The binder, an antibody Fv, covered a surface of the antibiotic biosynthesis monooxygenase from Pseudomonadota where helical residues lie alongside a strand and neighbouring loops. Every structure and binding outcome described here is a prediction, with no experimental measurement behind it.

Target sequence: MRIAQLVIDPAQLAAYHAAVKEEMADSVRLEPGVLSIYSVAEKDHPNRLHFFEIYADDAAYRSHIASAHFQKYVKATQSMIMSRVLIETEPVQLSTQTGR

Starting design: VH: QVQLQQSDAELVKPGASVKISCKASGYSIYGYFLHWVKQKPEQGLEWIGYIAEYLDEIKYNEKFKGKATLTADKSSSTAYMQLNSLTSEDSAVYFCKMLPRLYWGQGTTLTVSS VL: DIVMTQSQKFMSTSLGNRVSVTCKASQNVDNHVAWFQQKPGQSPKTLIYSANTRYSGVPDRFTGSGSGTDFTLTINNVQSEDLAEYFCQQNYDLTLTFGGGTKLEIK

In silico complex, binder last:
């Protein structure tokens, strides 16, 4: 599991949302090894985004970062991101309701 | 204020190697692209390459393959560029540049004198 | 390789005037163009990114415009501290290429 914490240039927030939504949708649709990806913004700081990403294994992650849709996202957004903190994690508990 | 601190100017002889450093103060370089750029006195800016540790990726301008070697040390938040087999053509100011933060280092002057 | 061309190497103007620095890309780079100011003996300083967005702390007399292949940096009400060289840069494909620079002289 990986966590990303981004600070987005407020002047480009709408453009960033469009780019990241496309990338996240393509990742789930095209990559069976991308098990779940979520992004949320802080209510009091809408340009501060938190990502939660679950990959089947390290090979799935490497395939994801090499994908055309991820590379398109990187190229489109590299000047919109003011800060990026990436955290590799081990799951303690991952739970979801059945049928959701 | 300088957000990327580069190592001091170097005066070296032809055939030597040099390693230039670029240190981020108070933040990690992990998650960023660290670019290196060459500027000769009467010429423009020339891109050397980048290192992006979080993607396990290093990319070189074809012109600098074999000349430059890019590395980084996450624990010290420092990127490095080694230049090999130096000639007078390598005399320049070298900058590191960070993306997405758009920071420039202050530059490191390299003089290769025979 | 994407070539960035600044056709004017030198420009001369007077205080208070408007000046425009142009930059042409050899292929479409969308809005992935930045402009930098460099004074003698200093590192470049970011003025504009994403073609038209001012970097933090940059005076509003600096404006960027254009998309695709044709880009312009406009300096309104030129000040004495604007004596510098100005470069465009593309980052469309994660590589960087730079224009040859335009030196602005102020009479």
């Amino acid at each position: 599991m990986r966590i990303a914490q981004l600070v987005i240039d407020p002047a480009q927030l709408a453009a960033y949302h469009a780019a990241v939504k496309e990338e996240m949708a393509d990742s789930v649709r095209l990559e069976p090894g991308v098990l779940s990806i979520y992004s949320v913004a802080e209510k009091d700081h809408p340009n501060r985004l938190h990502f939660f990403e679950i990959y089947a294994d390290d090979a799935a992650y490497r395939s994801h970062i090499a994908s055309a849709h991820f590379q398109k996202y990187v190229k489109a957004t590299q000047s919109m991101i003011m800060s990026r903190v990436l955290i590799e994690t081990e799951p303690v508990q991952l739970s979801t309701q059945t049928g959701r | 204020q300088v957000q990327l601190q580069q190592s001091d100017a170097e005066l070296v002889k032809p055939g030597a190697s040099v390693k230039i450093s670029c240190k981020a103060s108070g933040y990690s370089i992990y998650g960023y692209f660290l670019h290196w750029v060459k500027q000769k006195p009467e010429q423009g800016l020339e891109w050397i390459g980048y290192i992006a540790e979080y993607l396990d990726e290093i990319k070189y301008n074809e012109k600098f393959k074999g000349k430059a070697t890019l590395t980084a040390d996450k624990s010290s938040s420092t990127a490095y560029m080694q230049l090999n087999s130096l000639t007078s053509e390598d005399s320049a100011v070298y900058f590191c540049k960070m993306l997405p933060r758009l920071y420039w280092g202050q530059g490191t002057t390299l003089t290769v004198s025979s | 390789d994407i070539v960035m061309t600044q056709s004017q190497k030198f420009m001369s103007t007077s205080l208070g005037n408007r000046v425009s620095v142009t930059c042409k890309a050899s292929q479409n780079v969308d809005n992935h163009v930045a402009w930098f100011q460099q004074k003698p003996g200093q590192s470049p300083k970011t003025l504009i990114y994403s073609a038209n967005t001012r970097y933090s702390g940059v005076p509003d007399r600096f404006t960027g415009s254009g998309s695709g292949t044709d880009f312009t940096l406009t300096i309104n009400n030129v000040q004495s501290e604007d004596l510098a060289e100005y470069f465009c840069q593309q980052n469309y494909d994660l590589t960087l290429t730079f224009g040859g620079g335009t030196k602005l002289e102020i009479k």

The covered surface comprised Y61, I65, F70, V74, K75, A76, Q78 and S79 in helices, M82, S83, R84 and L86 in the strand, and D9, A11, Q12 and I81 in loops. Target residues carry no prefix, whereas H: and L: mark the binder's heavy and light chains. Numbering is sequential along each chain and follows no antibody scheme. Each trial was built on and compared with the best design so far, called the current lead.

## Trial 1: H:Y54S + L:Y49F

H:Y54S + L:Y49F ranked lower than the starting design. The first mutation replaced an aromatic ring in CDR-H2 with a small polar group, and the second removed a hydroxyl from the light-chain framework. Neither design could be placed reliably on the target, so contacts could not explain the decline, and the two effects could not be separated.

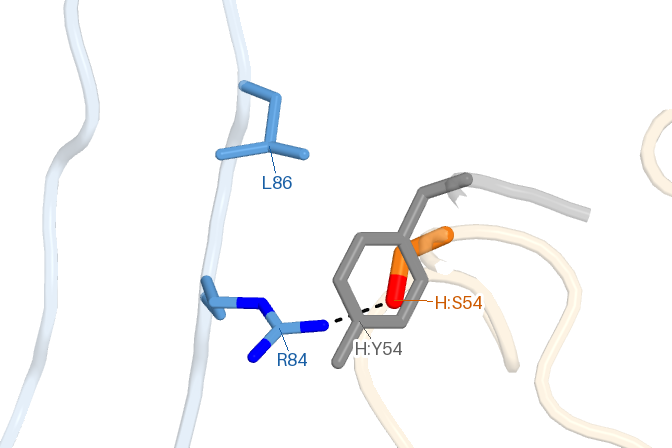
H:Y54S is shown with target residues R84 and L86, with the old side chain in gray, the new one in orange and the target's residues in blue. Only one of the repeated predictions is pictured each time, with dashes for its possible hydrogen bonds; the description keeps to bonds found in a majority of the models.

## Trial 2: L:H32F

L:H32F was predicted to be harmful, and the starting design remained the current lead. The mutation kept a ring in CDR-L1 but removed its capacity to form hydrogen bonds. With the binding geometry still uncertain, no particular interaction could be blamed.

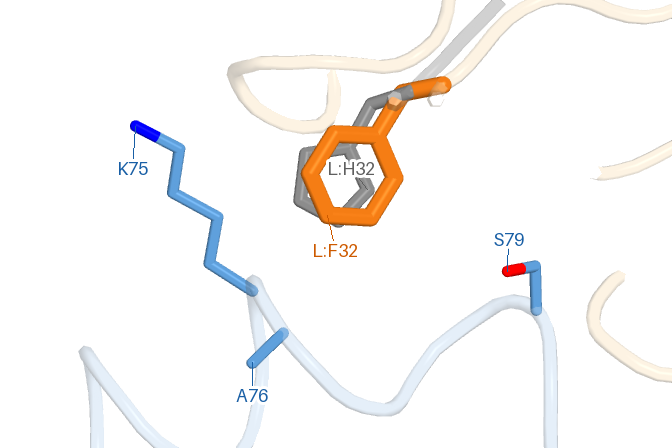
L:H32F is shown with target residues K75, A76 and S79.

## Trial 3: H:Y54W

H:Y54W gave a better predicted binder and became the current lead. Where the starting design had lacked a reliable placement, this one set its CDR-H2 tryptophan against F70 on the helix and R84 and L86 on the strand. The broad indole ring probably suited a patch formed by an aromatic ring, a leucine and the long side chain of an arginine. A preference for a large ring would also fit the serine result in trial 1, although that trial included a second mutation.

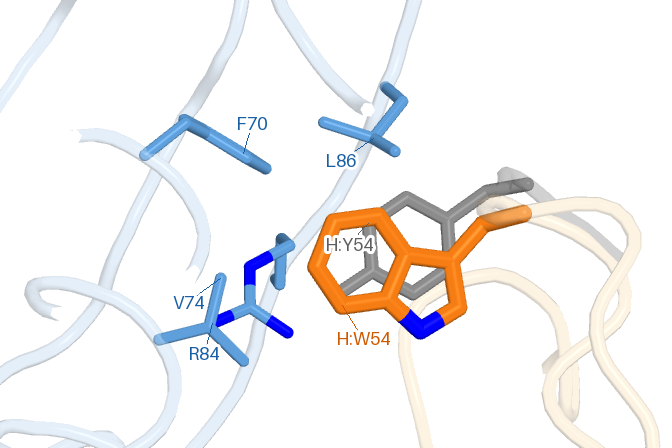
H:Y54W is shown with target residues F70, V74, R84 and L86.

## Trial 4: H:E53L + L:T53I

H:E53L + L:T53I was far superior by the score, and both mutations were carried forward. In CDR-L2, L:T53 had only grazed D9, whereas L:I53 packed against Q12. The hydrogen bond to S79 also passed from L:S50 to L:N91. In CDR-H2, neither H:E53 nor H:L53 made a consistent contact with the target.

The larger nonpolar surface of isoleucine may have seated the light chain better against the target loop. Removing the heavy-chain charge could also have helped indirectly, however, and neither mutation was tested alone.

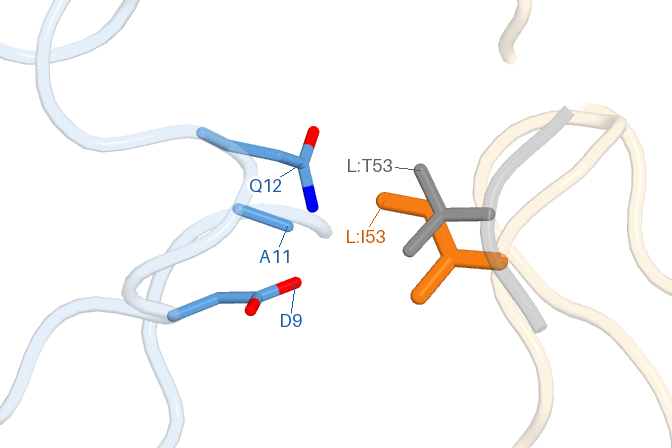
L:T53I is shown with target residues D9, A11 and Q12.

## Trial 5: L:Y92G

L:Y92G left the ranking essentially unchanged and was not kept. This CDR-L3 position made only marginal contact with K75 as either tyrosine or glycine, suggesting that the ring contributed little. Around Q78, the hydrogen bond from the L:N91 backbone was lost while H:F33 and H:L99 gained packing, changes that may have offset each other.

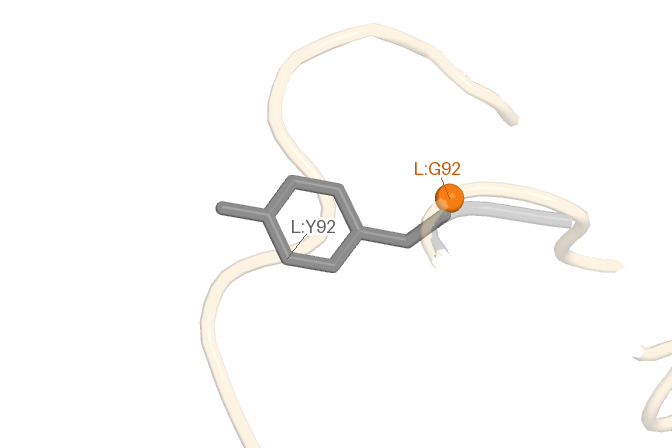
L:Y92G is shown with no target residue near enough to be drawn.

## Trial 6: L:N91Y

With L:N91Y, the design was predicted to bind more weakly than the current lead. The CDR-L3 asparagine had formed a hydrogen bond to S79 and, through its backbone, another to Q78. Tyrosine merely rested against S79. Although H:F33 gained packing with Q78, L:H32 lost its contact with A76 and L:L94 its contact with V74. The bulky ring appeared to unsettle the light chain's fit along the helix.

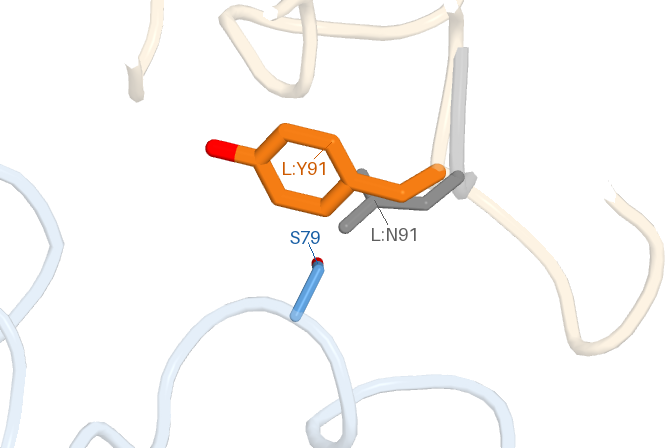
L:N91Y is shown with target residue S79, with the old binder superimposed on the new pose.

## Trial 7: L:N91G

L:N91G also ranked lower. Glycine preserved the backbone hydrogen bond to Q78 but had no side chain to reach S79. L:S50 took over bonding to S79 and L:D93 gained packing against K75, yet these contacts did not make up the difference. Excess bulk was therefore unlikely to be the only way to disturb this position, and the asparagine side chain itself seemed useful.

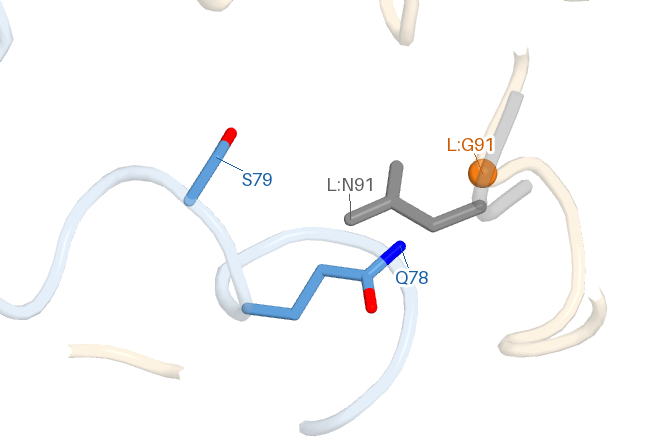
L:N91G is shown with target residues Q78 and S79.

## Trial 8: H:R101D + L:L94F

H:R101D + L:L94F was inferior by the score. In CDR-H3, H:R101 had lain against M82 and hydrogen-bonded to its backbone, whereas the shorter, oppositely charged aspartate made no lasting contact. In CDR-L3, phenylalanine kept the leucine's contacts with V74 and K75 but lost Q78.

The bond from L:N91 to S79 also disappeared, while H:W54 gained packing with V74 and L:Y92 with K75. Because both mutated positions gave up contacts, either could have caused the decline.

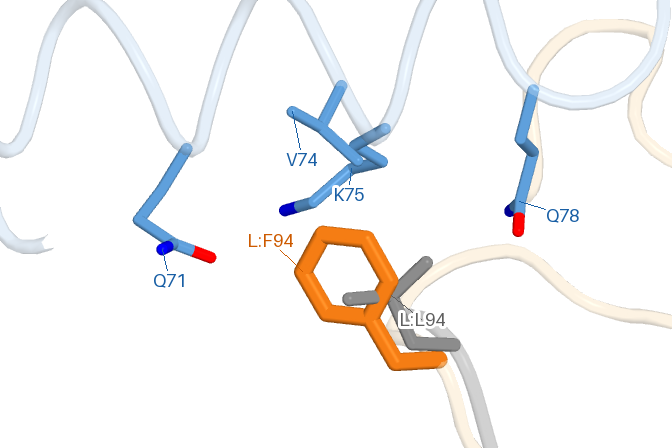
L:L94F is shown with target residues Q71, V74, K75 and Q78.

## Trial 9: H:G31S + L:N91F

H:G31S + L:N91F produced a far poorer predicted binder. In CDR-H1, serine retained the glycine's backbone hydrogen bond to R84, added a bond to the R84 backbone, and packed against R84 and L86. L:F91 lay against S79 but lost the hydrogen bonds to Q78 and S79, much as tyrosine had in trial 6. That resemblance made L:N91F the likelier cause, although a cost from the serine could not be excluded despite its added contacts.

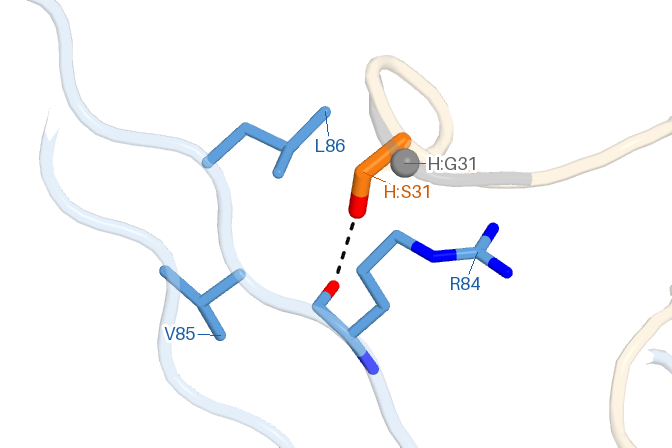
H:G31S is shown with target residues R84, V85 and L86.

## Trial 10: H:F33I + L:N91T

The pair H:F33I + L:N91T was predicted to be harmful. H:F33 in CDR-H1 had packed against V74, but isoleucine only brushed Q78. L:T91 lost the asparagine's hydrogen bonds and made only a faint contact with K75, leaving L:S50 to bond with S79. Threonine is polar, but its shorter, branched side chain may have been unable to reproduce the asparagine's geometry. The share due to each mutation remained unresolved.

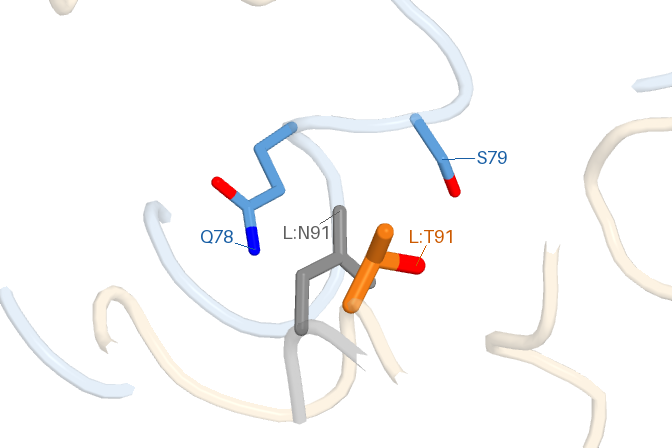
L:N91T is shown with target residues Q78 and S79.

## Trial 11: H:Y30V

H:Y30V was predicted to be harmless but offered no gain, so the current lead stood. The CDR-H1 tyrosine had packed against L86, whereas valine made no persistent target contact. New packing of H:W54 with V74 and of L:N91 with Q78 may have compensated, or the tyrosine's contact may simply have mattered little.

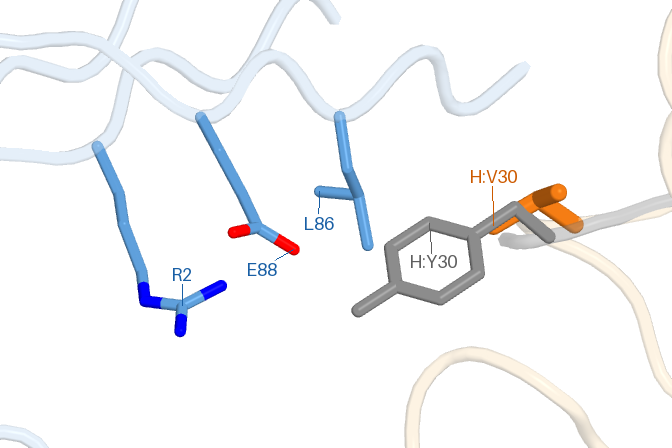
H:Y30V is shown with target residues R2, L86 and E88.

## Trial 12: H:L99N

H:L99N ranked higher and was added to the current lead. The CDR-H3 leucine had made only glancing contact with Q78, and asparagine had no stable target contact, so direct interactions did not explain the gain. An effect of the polar side chain on loop conformation or solvation was possible but remained conjecture.

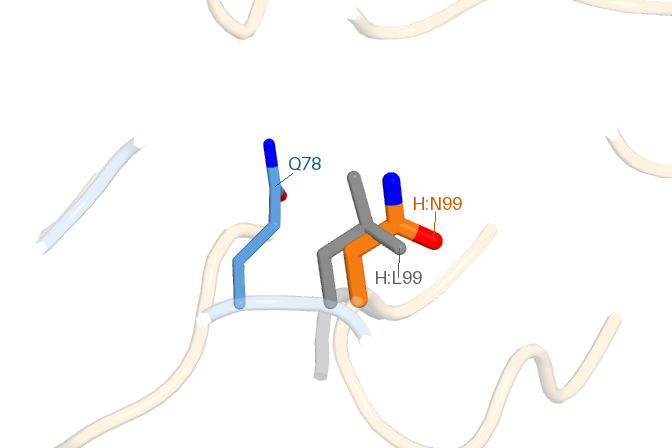
H:L99N is shown with target residue Q78.

## Trial 13: L:N91Y

L:N91Y, now in a design carrying H:L99N, was predicted to bind much more weakly. In the current lead, L:N91 packed against Q78 and bonded to it through its backbone. Tyrosine kept both interactions and added packing and a hydrogen bond with S79, to which L:S50 also bonded. The only loss was the contact between L:L94 and Q78.

These changes did not account for so large a decline. The result nevertheless agreed with trial 6 and showed that additional contacts need not mean a better predicted fit.

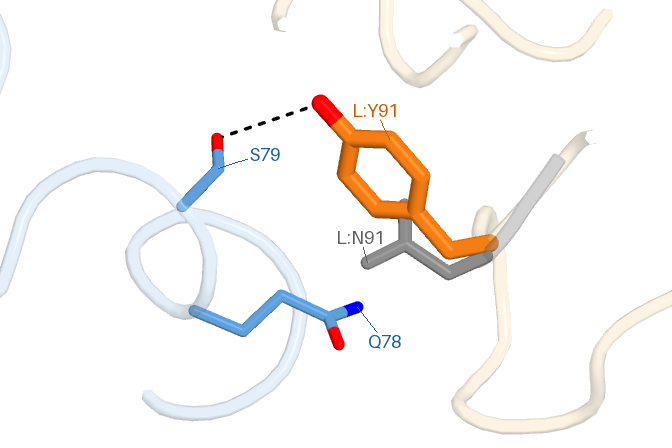
L:N91Y is shown with target residues Q78 and S79.

## Trial 14: H:E57Q

H:E57Q ranked about level with the current lead and was not carried forward. The CDR-H2 glutamate had no regular partner on the target, and its neutral counterpart only just reached Q71. Charge at this peripheral position appeared to matter little.

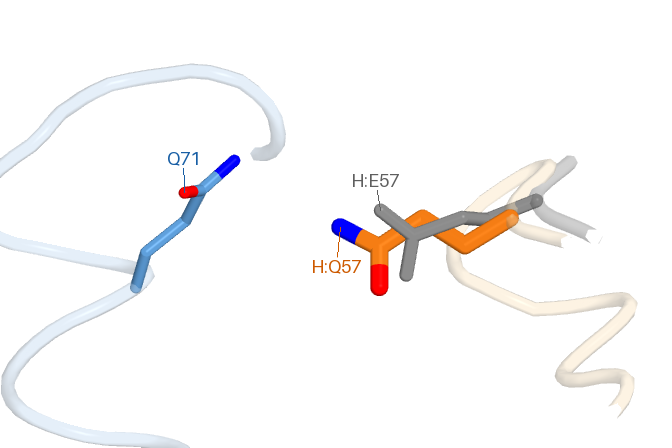
H:E57Q is shown with target residue Q71.

## Trial 15: H:G31P + H:Y32F

H:G31P + H:Y32F made a poorer predicted binder. Proline maintained the backbone hydrogen bond to R84 and added packing with R84 and L86. Beside it, H:Y32 had rested against S83, whereas phenylalanine only skimmed R84. Proline may have restricted a CDR-H1 conformation that glycine allowed, or the tyrosine hydroxyl may have helped position its ring. The paired mutations could not distinguish these explanations.

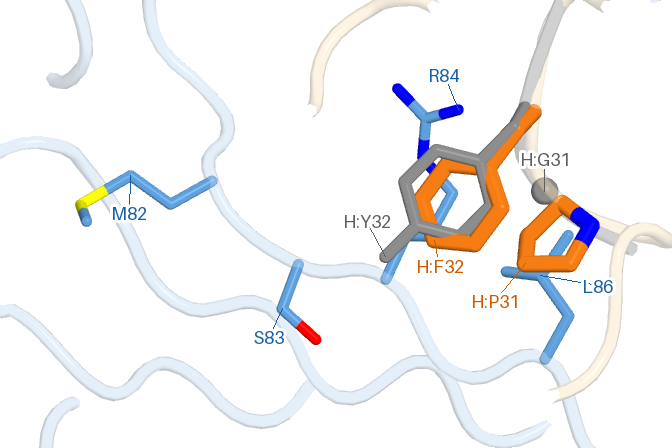
H:G31P + H:Y32F is shown with target residues M82, S83, R84 and L86.

## Trial 16: H:Y30N

H:Y30N made no appreciable difference by the score and was not retained. The tyrosine's packing against L86 gave way to slight contacts with R84 and L86. Together with the valine in trial 11, this suggested that the position did not need an aromatic ring.

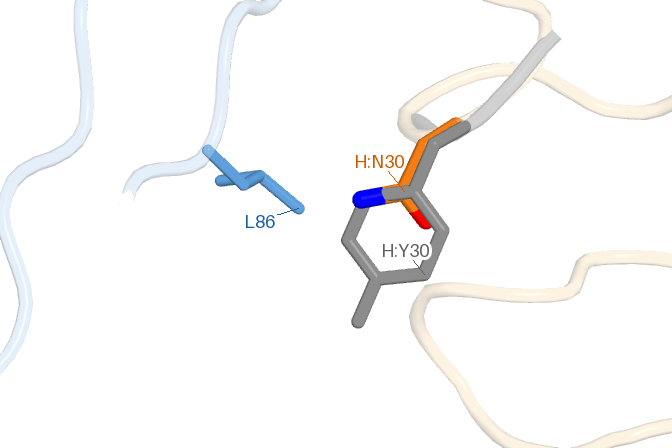
H:Y30N is shown with target residue L86.

## The final design and what the predictions favored

The best design was that of trial 12, carrying H:E53L + H:Y54W + H:L99N + L:T53I. It ranked far higher than the starting design, and its interface was predicted with moderate confidence.

Final design: VH: QVQLQQSDAELVKPGASVKISCKASGYSIYGYFLHWVKQKPEQGLEWIGYIALWLDEIKYNEKFKGKATLTADKSSSTAYMQLNSLTSEDSAVYFCKMNPRLYWGQGTTLTVSS VL: DIVMTQSQKFMSTSLGNRVSVTCKASQNVDNHVAWFQQKPGQSPKTLIYSANIRYSGVPDRFTGSGSGTDFTLTINNVQSEDLAEYFCQQNYDLTLTFGGGTKLEIK

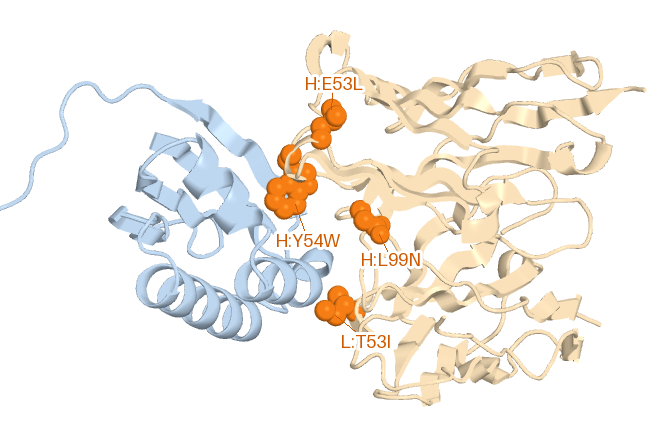
The whole final complex is shown with the target in pale blue, the binder in pale orange and the side chains that differ from the start as orange spheres.

On the heavy chain, the predictions favored a large aromatic residue, H:W54, spanning F70 and V74 on the helix and R84 and L86 on the strand. Nearby, H:G31 bonded to R84 through its backbone, while H:Y32, H:F33 and H:P100 packed against S83, V74 and I81, respectively. Designs that replaced this glycine or either of the two aromatic residues following it ranked lower, though always with a second mutation present. Polar H:N99 was preferred to leucine without a direct contact to explain it, and H:Y30 and H:E57 tolerated the substitutions tried.

On the light chain, the clearest preference was for the compact amide of L:N91 beside Q78 and S79. L:L94 and L:H32 covered more of the helix, and L:Y49 and L:S50 hydrogen-bonded to D9 and Q12, respectively. Nonpolar L:I53, lying against Q12, was favored jointly with H:L53.

The predictions argued against replacing L:N91 with tyrosine or glycine and, on the weaker evidence of paired mutations, with phenylalanine or threonine. They also disfavored combining an acidic residue at H:R101 with a larger ring at L:L94, although the arginine was not among the final contacts. Overall, they favored broad aromatic packing between helix and strand, with a modestly sized polar side chain facing Q78 and S79.